# A minibinder against the dioxygenase LigA

The target is LigA, an aromatic ring-opening dioxygenase from Pseudomonadota. Its site spans strands bearing histidine and phenylalanine, along with helices and loops rich in charged residues.

Target sequence: MSAAKAPYHAHIYYDAASRPRAEEARRNLCEAMAGNDWPHLRFVGSLRDAPAGPHPLPQFEIHFTRDALAEVRAFIAERGLRALIHPLTDDDLADHTTLAEWMGEPLPLDTATLDPPGRNQGVPRFGISDF

Starting binder, 68 residues: PVTEEELKKIEKDAKKTGLKYYNLLPNVEGDLLYVNANLPDKPSSVVEWSFEKINGEWKFISYVIVKI

Here is the predicted structure of the unmutated complex.
């Protein structure tokens, strides 16, 4: 897999006040993916209205290839949404810390939910939607 | 909105997938229902079951496990 096609996730956070804006963003992303306007966008998750995994706020996630990173940044920034953008590597902790990019104020992630560093080196870490 | 009776039926379908999970969290979008849950064996992932409303009943379509 080329570096341009490496898997990335973004998590778009919201609270009760911003949920309508997050809903609209999610709908726009679903439409872009369905229309094939954004072929590098590979998955749009549903809204999750409670904390899960390392995420302390409600969020929905998107999966995309590295070559869409600039487009994803622009999309999120234009809407003033808070987000975490990270790669999917063998190092889950690094993905959410040293390799992570925050849009807006960073959140304190629950890193205890992450896989230990180095445990999965050389093992692909994919769900169904991770290419 | 999902009634208590509907949630019980949905959970029966979710249990048939054989996954250990907790904290079912439904989200209705028109005729689609997404149900998320945490996975104790994969704490950095969630499962998402999808249902479609057919003849007034939520019918199971599929599920995915996603890293979050």
């Amino acid at each position: 897999m080329s570096a341009a096609k490496a898997p990335y996730h973004a998590h778009i956070y919201y609270d009760a006040a911003s949920r309508p804006r997050a809903e609209e963003a999610r709908r726009n992303l679903c439409e872009a993916m369905a229309g094939n306007d954004w072929p590098h966008l590979r998955f749009v998750g549903s809204l999750r209205d409670a904390p899960a995994g390392p995420h302390p706020l409600p969020q929905f996630e998107i999966h995309f290839t590295r070559d869409a990173l600039a487009e994803v940044r622009a999309f999120i920034a234009e809407r003033g949404l808070r987000a975490l953008i990270h790669p999917l590597t063998d190092d889950d902790l690094a993905d959410h810390t040293t390799l992570a990019e925050w849009m807006g104020e960073p959140l304190p992630l629950d890193t205890a939910t992450l896989d230990p560093p180095g445990r999965n080196q050389g093992v692909p870490r994919f769900g169904i939607s991770d290419f | 909105p999902v009634t208590e009776e509907e949630l019980k039926k949905i959970e029966k379908d979710a249990k048939k997938t054989g996954l250990k999970y907790y904290n079912l969290l439904p989200n209705v979008e028109g005729d689609l229902l997404y149900v998320n849950a945490n996975l104790p064996d994969k704490p950095s992932s969630v499962v998402e079951w999808s249902f479609e409303k057919i003849n007034g009943e939520w019918k199971f379509i599929s599920y995915v496990i996603v890293k979050i």

All structures and changes in binding here are computed, not measured. Each round mutates the best design so far, and its mutations are carried forward only where stated.

## Round 1: tryptophan in place of Val46

Val46, on the binder's third strand, rests against target Arg48. With tryptophan there, predicted binding is sharply reduced. No reliable bound arrangement emerges, possibly because the large ring cannot fit where valine sits.

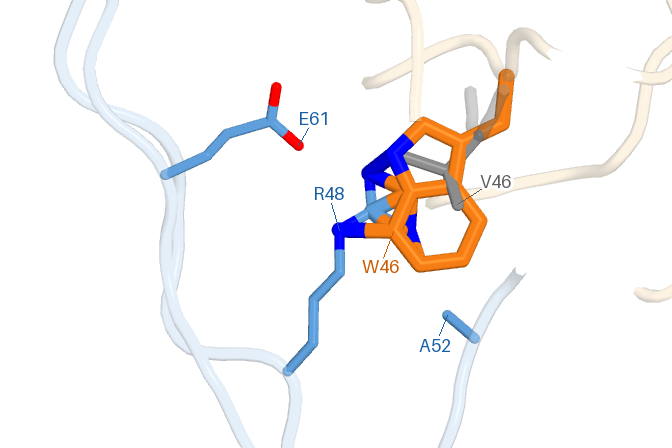
Tryptophan (orange) in place of Val46 (gray), with target Arg48, Ala52 and Glu61 in blue. In every panel, a dashed line is a polar contact in that particular model; a bond that most other predictions lack is treated as absent in the text.

## Round 2: isoleucine in place of Leu19 and Tyr21, proline in place of Val66

Binder Leu19 and Tyr21 make no lasting contact, while Val66, on the fourth strand, lies against target Phe43, Glu61 and His63. The variant scores far below the best design so far and cannot be placed with confidence. Proline, which lacks a backbone NH, may disrupt the strand, though its effect is not isolated.

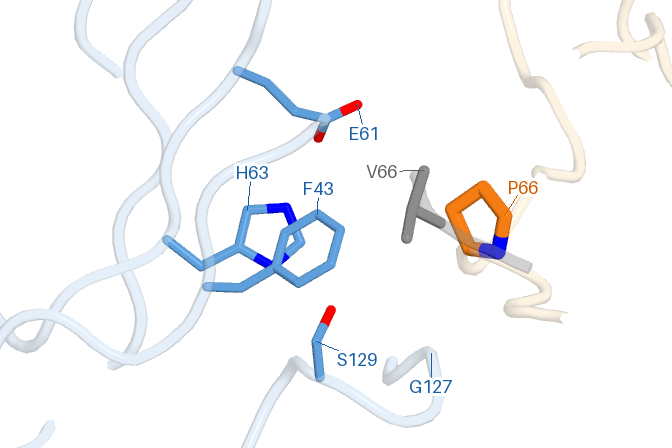
Proline in place of Val66, overlaid on the earlier pose beside target Phe43, Glu61 and His63.

## Round 3: leucine in place of Pro26

Pro26, on the binder's first strand, has no regular target partner. Predicted binding is essentially unchanged. Leucine finds no partner either, which probably explains the indifference, although binder Ile68 loses contact with target His55.

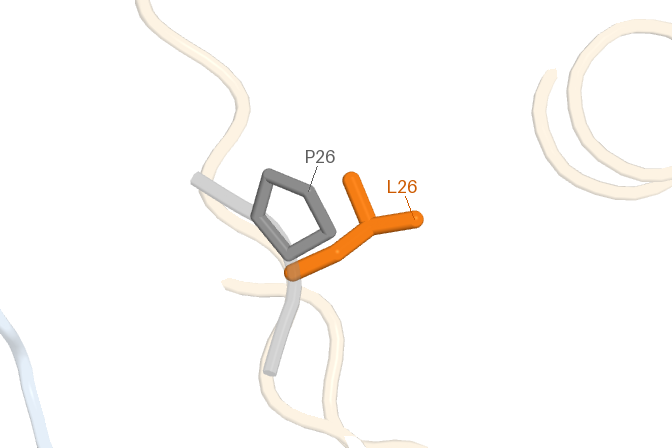
Leucine in place of Pro26, with no target residue near enough to draw.

## Round 4: alanine in place of Leu25, serine in place of Val66, tryptophan in place of Ile68

Binder Leu25 covers target Arg48, Asp49 and Ala50, Val66 meets the patch around target Phe43, and the terminal Ile68 touches target Ala52, Gly53, His55 and Glu61. Predicted binding is greatly reduced, with no dependable complex. Shrinking two packing residues while enlarging a third could leave both gaps and clashes.

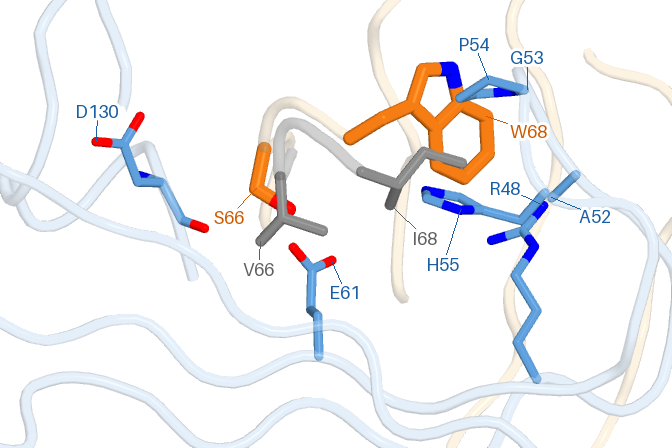
Tryptophan in place of Ile68 and serine in place of Val66, with target Ala52, His55 and Glu61.

## Round 5: glutamate in place of Asn23 and Ser44, histidine in place of Lys67

Binder Asn23 has no stable contact, and Ser44 grazes target Asp92, Thr113 and Leu114. Lys67 forms a salt bridge with target Asp92, makes a backbone hydrogen bond to target His9 and lies against target Arg125. This combination scores far below the best design so far, and its placement is uncertain. Losing a positive charge and adding a negative one near Asp92 is a plausible cause.

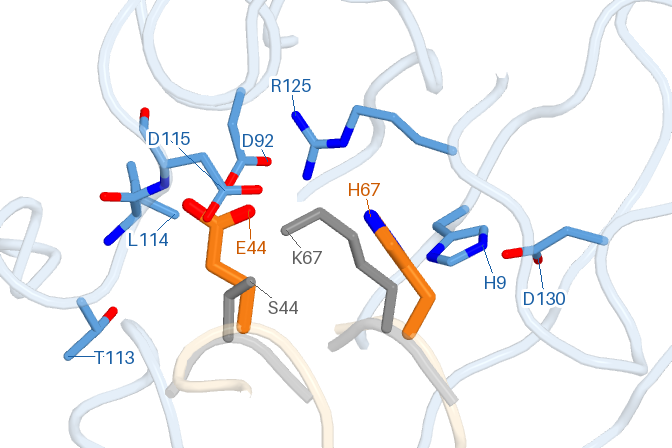
Histidine in place of Lys67 and glutamate in place of Ser44, overlaid on the earlier pose with target His9, Asp92 and Thr113.

## Round 6: leucine in place of Val66

Binder Val66 contacts target Phe43, Glu61 and His63. Leucine scores about level with it. Only the Phe43 contact remains, suggesting that this patch tolerates a longer aliphatic side chain without rewarding it.

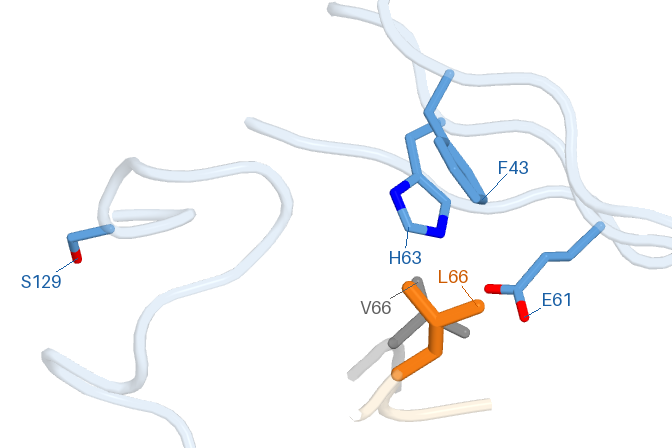
Leucine in place of Val66, with target Phe43, Glu61 and His63.

## Round 7: valine in place of Ile68

The binder's Ile68 sits against target Ala52, Gly53, His55 and Glu61. Predicted binding is improved, and the mutation is carried forward. Valine retains just the Ala52 and His55 contacts. Being one carbon smaller, it may fit this loop more easily, but the contacts alone do not explain the gain.

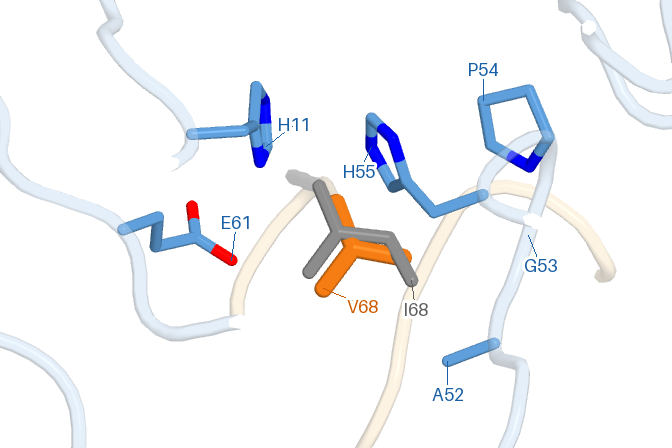
Valine in place of Ile68, with target Ala52, Gly53, His55 and Glu61.

## Round 8: valine in place of Ile65

Ile65, on the binder's fourth strand, does not consistently reach the target. The swap leaves predicted binding about the same. Valine brushes target Val123 and Pro124, while binder Val66 parts from target Glu61, apparently minor shifts.

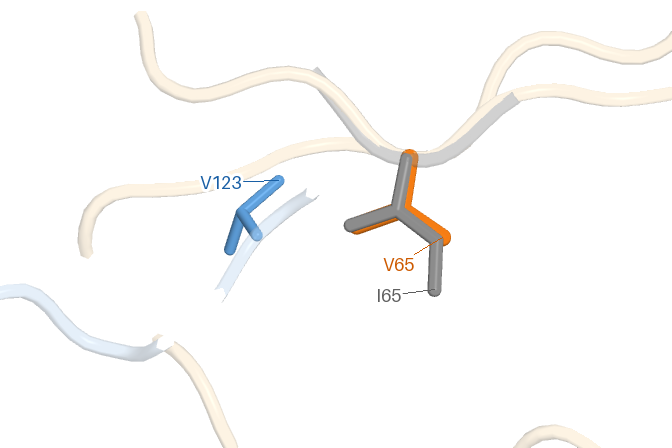
Valine in place of Ile65, with target Val123.

## Round 9: valine in place of Asn27 and Ile65, phenylalanine in place of Ser45

Binder Asn27 hydrogen-bonds to the backbone of target Leu47; Ser45 and Ile65 lack regular partners. The variant scores above the best design so far, and all three mutations are kept.

Val27 now lies against target Leu47 and Asp49, Phe45 reaches target Val123, and Val65 stays unengaged. Binder Val64 gains target Phe43, while binder Val46, Val66 and Val68 lose their packing against target Arg48, Glu61 and Ala52, respectively. Since Val65 alone is neutral, new nonpolar contact at position 27, 45 or both probably drives the gain.

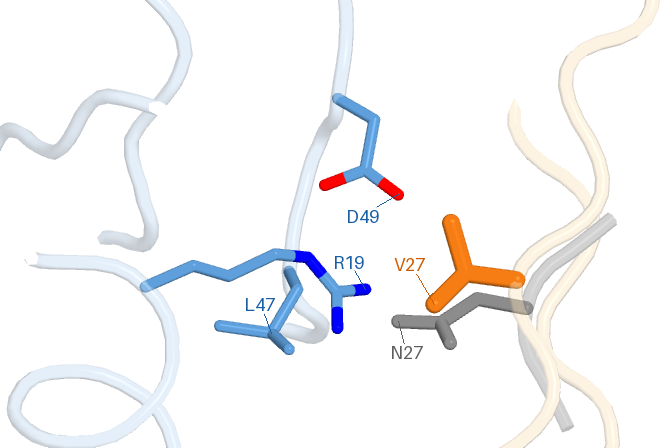
Valine in place of Asn27, with target Arg19, Leu47 and Asp49.

## Round 10: proline in place of Lys20, alanine in place of Ser44, isoleucine in place of Val68

Binder Lys20 has no lasting contact. Ser44 now hydrogen-bonds to target Asp115 and, backbone to backbone, to target Thr113, while Val68 makes a backbone hydrogen bond to target His55. Predicted binding is strongly reduced. The binder sits differently, with Ala44 grazing target Leu99, Ile68 against target Arg66 and Pro87, and Pro20 unengaged. Loss of the serine hydroxyl may contribute.

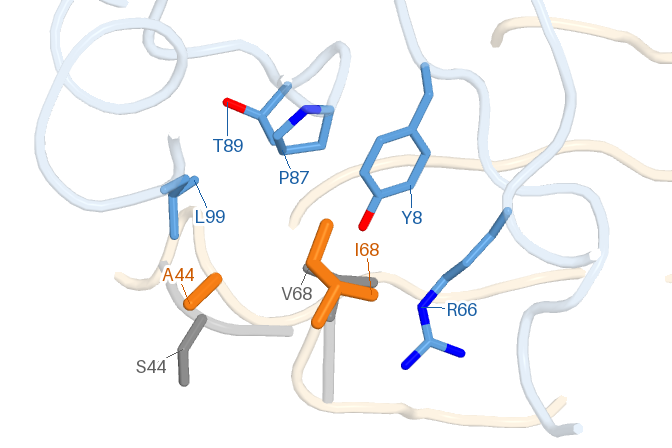
Isoleucine in place of Val68 and alanine in place of Ser44, with the old binder overlaid on the new pose near target Arg66, Pro87 and Leu99.

## Round 11: threonine in place of Ser44

Binder Ser44 bonds to target Thr113 and Asp115. Threonine scores below it. The new residue leans on target Leu114 instead, and binder Phe45 loses target Val123, although binder Val46 and Val68 regain earlier packing. The extra methyl group likely disturbs the loop's hydrogen-bonding geometry.

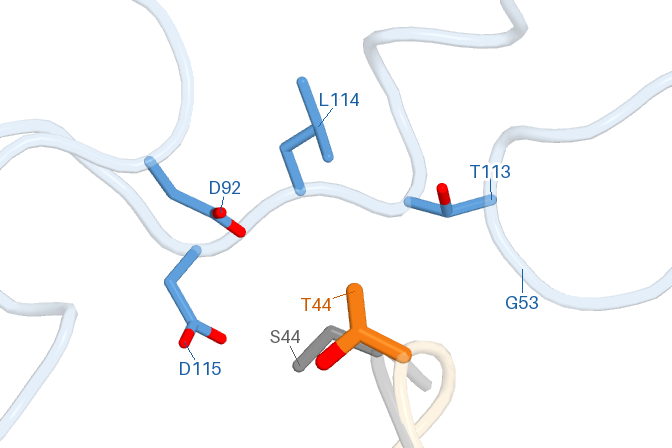
Threonine in place of Ser44, with target Thr113, Leu114 and Asp115.

## Round 12: aspartate in place of Glu29, lysine in place of Val66, serine in place of Lys67

Salt bridges join binder Glu29 to target Arg26, and binder Lys67 to target Asp92 and Asp115. Val66 rests on target Phe43 and His63. The result scores far below the best design so far. The binder shifts, leaving Asp29 unpaired, Lys66 skimming target Ala100, and Ser67 skimming target Thr97 and Thr98. Broken salt bridges and a charge at a packing position could both be responsible.

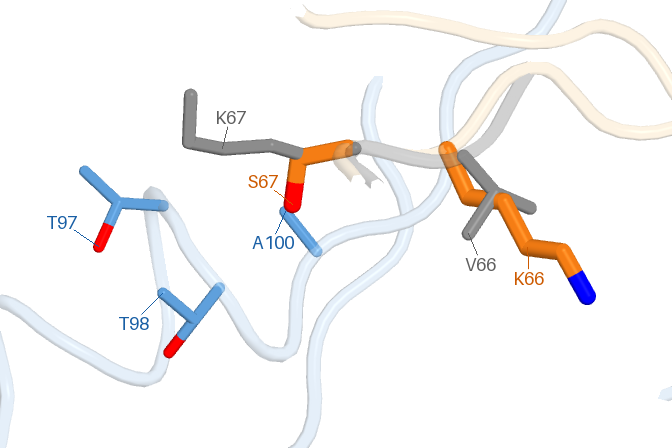
Serine in place of Lys67 and lysine in place of Val66, with the old binder overlaid on the new pose near target Thr97, Thr98 and Ala100.

## Round 13: aspartate in place of Val68

Binder Val68 holds target His55 through a backbone hydrogen bond. Aspartate reduces predicted binding severely, leaving no trustworthy placement. A carboxylate is probably costly to bury here, particularly near target Glu61.

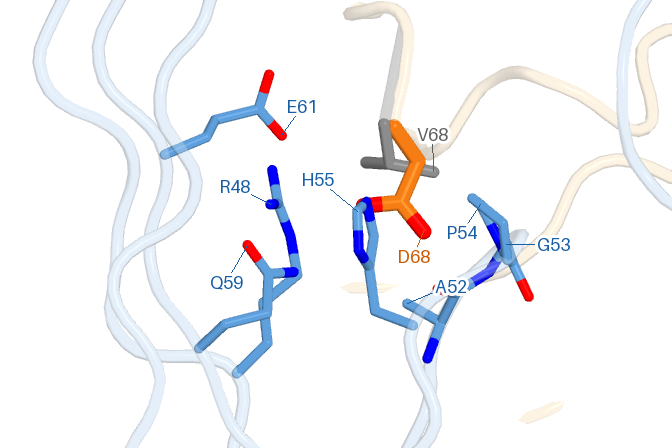
Aspartate in place of Val68, overlaid on the earlier pose with target Ala52, His55 and Glu61.

## Round 14: aspartate in place of Val27

Binder Val27 touches target Leu47 and Asp49. The aspartate variant scores far below the best design so far. It gains a salt bridge to target Arg19 and some packing elsewhere, but puts a negative charge beside Asp49. That repulsion and the lost valine contacts seem to outweigh the gains.

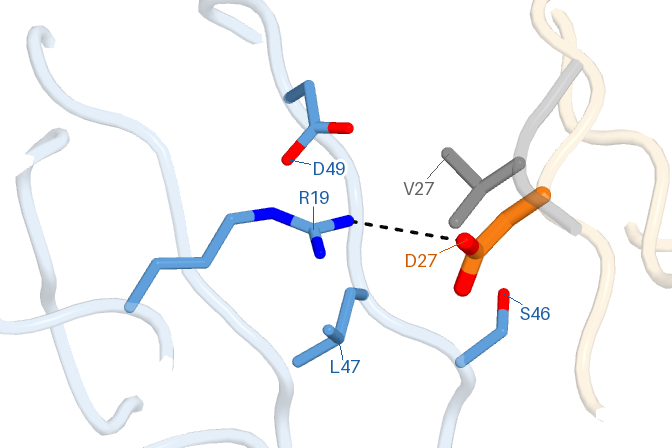
Aspartate in place of Val27, with target Arg19, Leu47 and Asp49.

## Round 15: valine in place of Leu25, aspartate in place of Val46, tyrosine in place of Glu48

Binder Leu25 covers target Arg48 through Ala50, and Val46 lightly touches target Arg48 and Ala52. Binder Glu48 hydrogen-bonds to the backbone and side chain of target Ser46. Predicted binding is much reduced, and no convincing complex forms. Tyrosine is unlikely to reproduce glutamate's bonds, though any of the mutations could contribute.

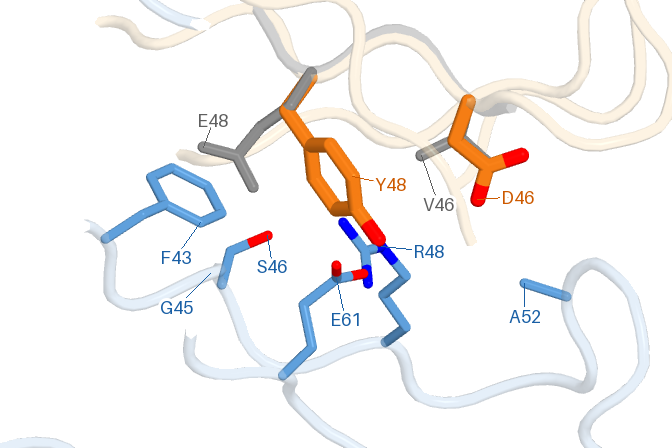
Tyrosine in place of Glu48 and aspartate in place of Val46, overlaid on the earlier pose with target Ser46 and Arg48.

## Round 16: serine in place of Val27, tyrosine in place of Phe45, isoleucine in place of Val68

Binder Val27 meets target Leu47 and Asp49, Phe45 meets target Val123, and Val68 bonds to target His55. Together the mutations reduce predicted binding. Ser27 only grazes target Arg19 and Leu47, Tyr45 moves to target Phe131, and Ile68 covers target Ala52, Gly53 and His55. Thinner packing at 27 and the reversal of round 7 are both plausible costs.

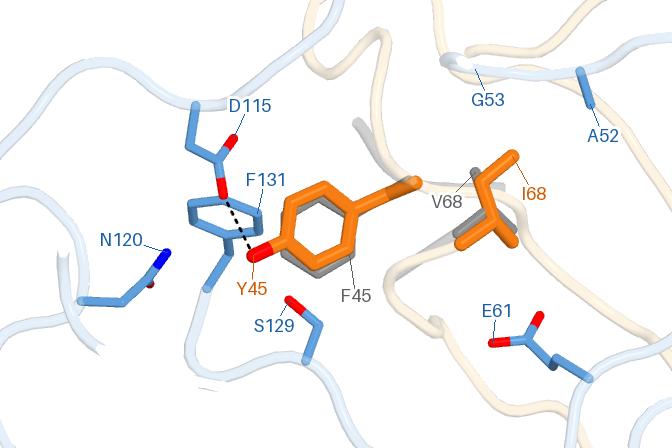
Isoleucine in place of Val68 and tyrosine in place of Phe45, with target Ala52, Gly53 and Phe131.

## Round 17: valine in place of Leu19, glycine in place of Asn23, serine in place of Lys42

None of these binder loop residues has a persistent target contact. The variant scores above the best design so far and replaces it.

Val19 and Gly23 remain unengaged, but Ser42 joins binder Leu39 and Phe45 around target Phe126, with Phe45 leaving target Val123. Binder Pro43 also meets target Thr113. Removing a long, charged lysine may let the loop close around the ring, although the mutations are not tested separately.

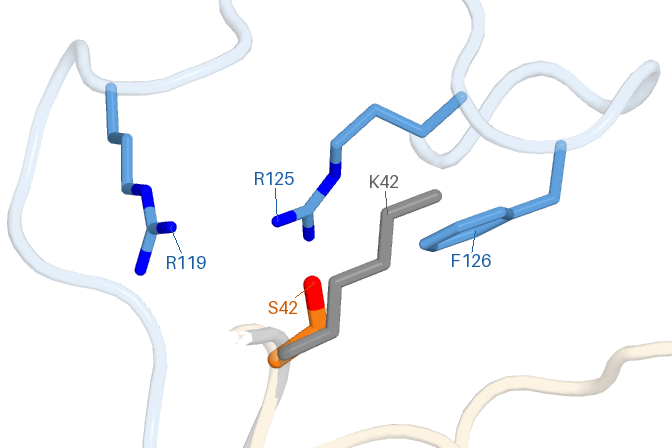
Serine in place of Lys42, with target Arg119, Arg125 and Phe126.

## Round 18: lysine in place of Leu25, serine in place of Val66, leucine in place of Lys67

Binder Leu25 lies along target Arg48 through Ala50, Val66 against target Phe43 and His63, and Lys67 pairs with target Asp92 and Asp115. Predicted binding is heavily reduced, with no credible placement. Likely causes include charge near Arg48, lost nonpolar packing and leucine's inability to form salt bridges.

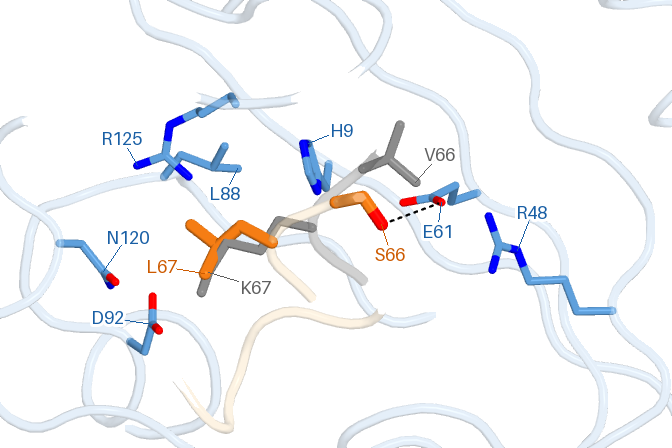
Leucine in place of Lys67 and serine in place of Val66, with target His9, Glu61, Asp92 and Arg125.

## The final design and what the predictions favor

The best design overall comes from round 17 and scores far above the start. It carries valine in place of Leu19, Asn27, Ile65 and Ile68, glycine in place of Asn23, serine in place of Lys42 and phenylalanine in place of Ser45.

Final sequence: PVTEEELKKIEKDAKKTGVKYYGLLPVVEGDLLYVNANLPDSPSFVVEWSFEKINGEWKFISYVVVKV

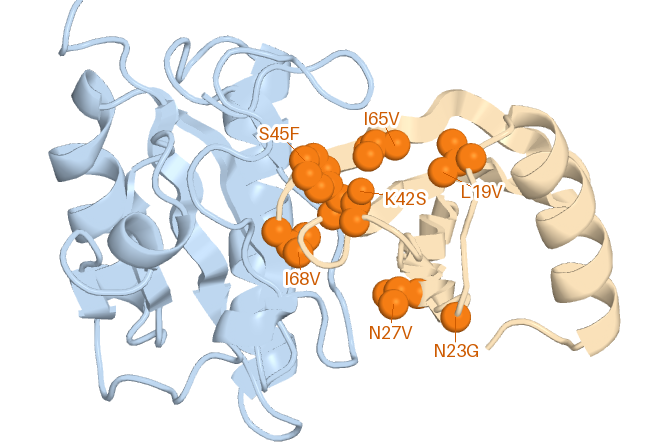
The final complex, with the target pale blue, the binder pale orange and side chains that differ from the start as orange spheres.

The predictions favor modest aliphatic side chains for packing: binder Leu25 and Val27 along target Leu47 through Ala50, Val64 and either valine or leucine at 66 on target Phe43, and valine over isoleucine at 68. Target Phe126 offers another anchor, surrounded by binder Leu39, Ser42, Phe45 and Val65.

The favored polar contacts pair binder Ser44 with target Thr113 and Asp115, Glu48 with target Ser46, Glu29 with target Arg26, and Lys67 with target Asp92 and Asp115. Of these, only Ser44 is tested alone, and even threonine serves less well.

The predictions argue against tryptophan at binder position 46 and aspartate at 27 or 68, near the target's own acidic residues. Proline or polar residues at 66 and removal of Lys67 also look unfavorable, though that evidence comes only from combined mutations.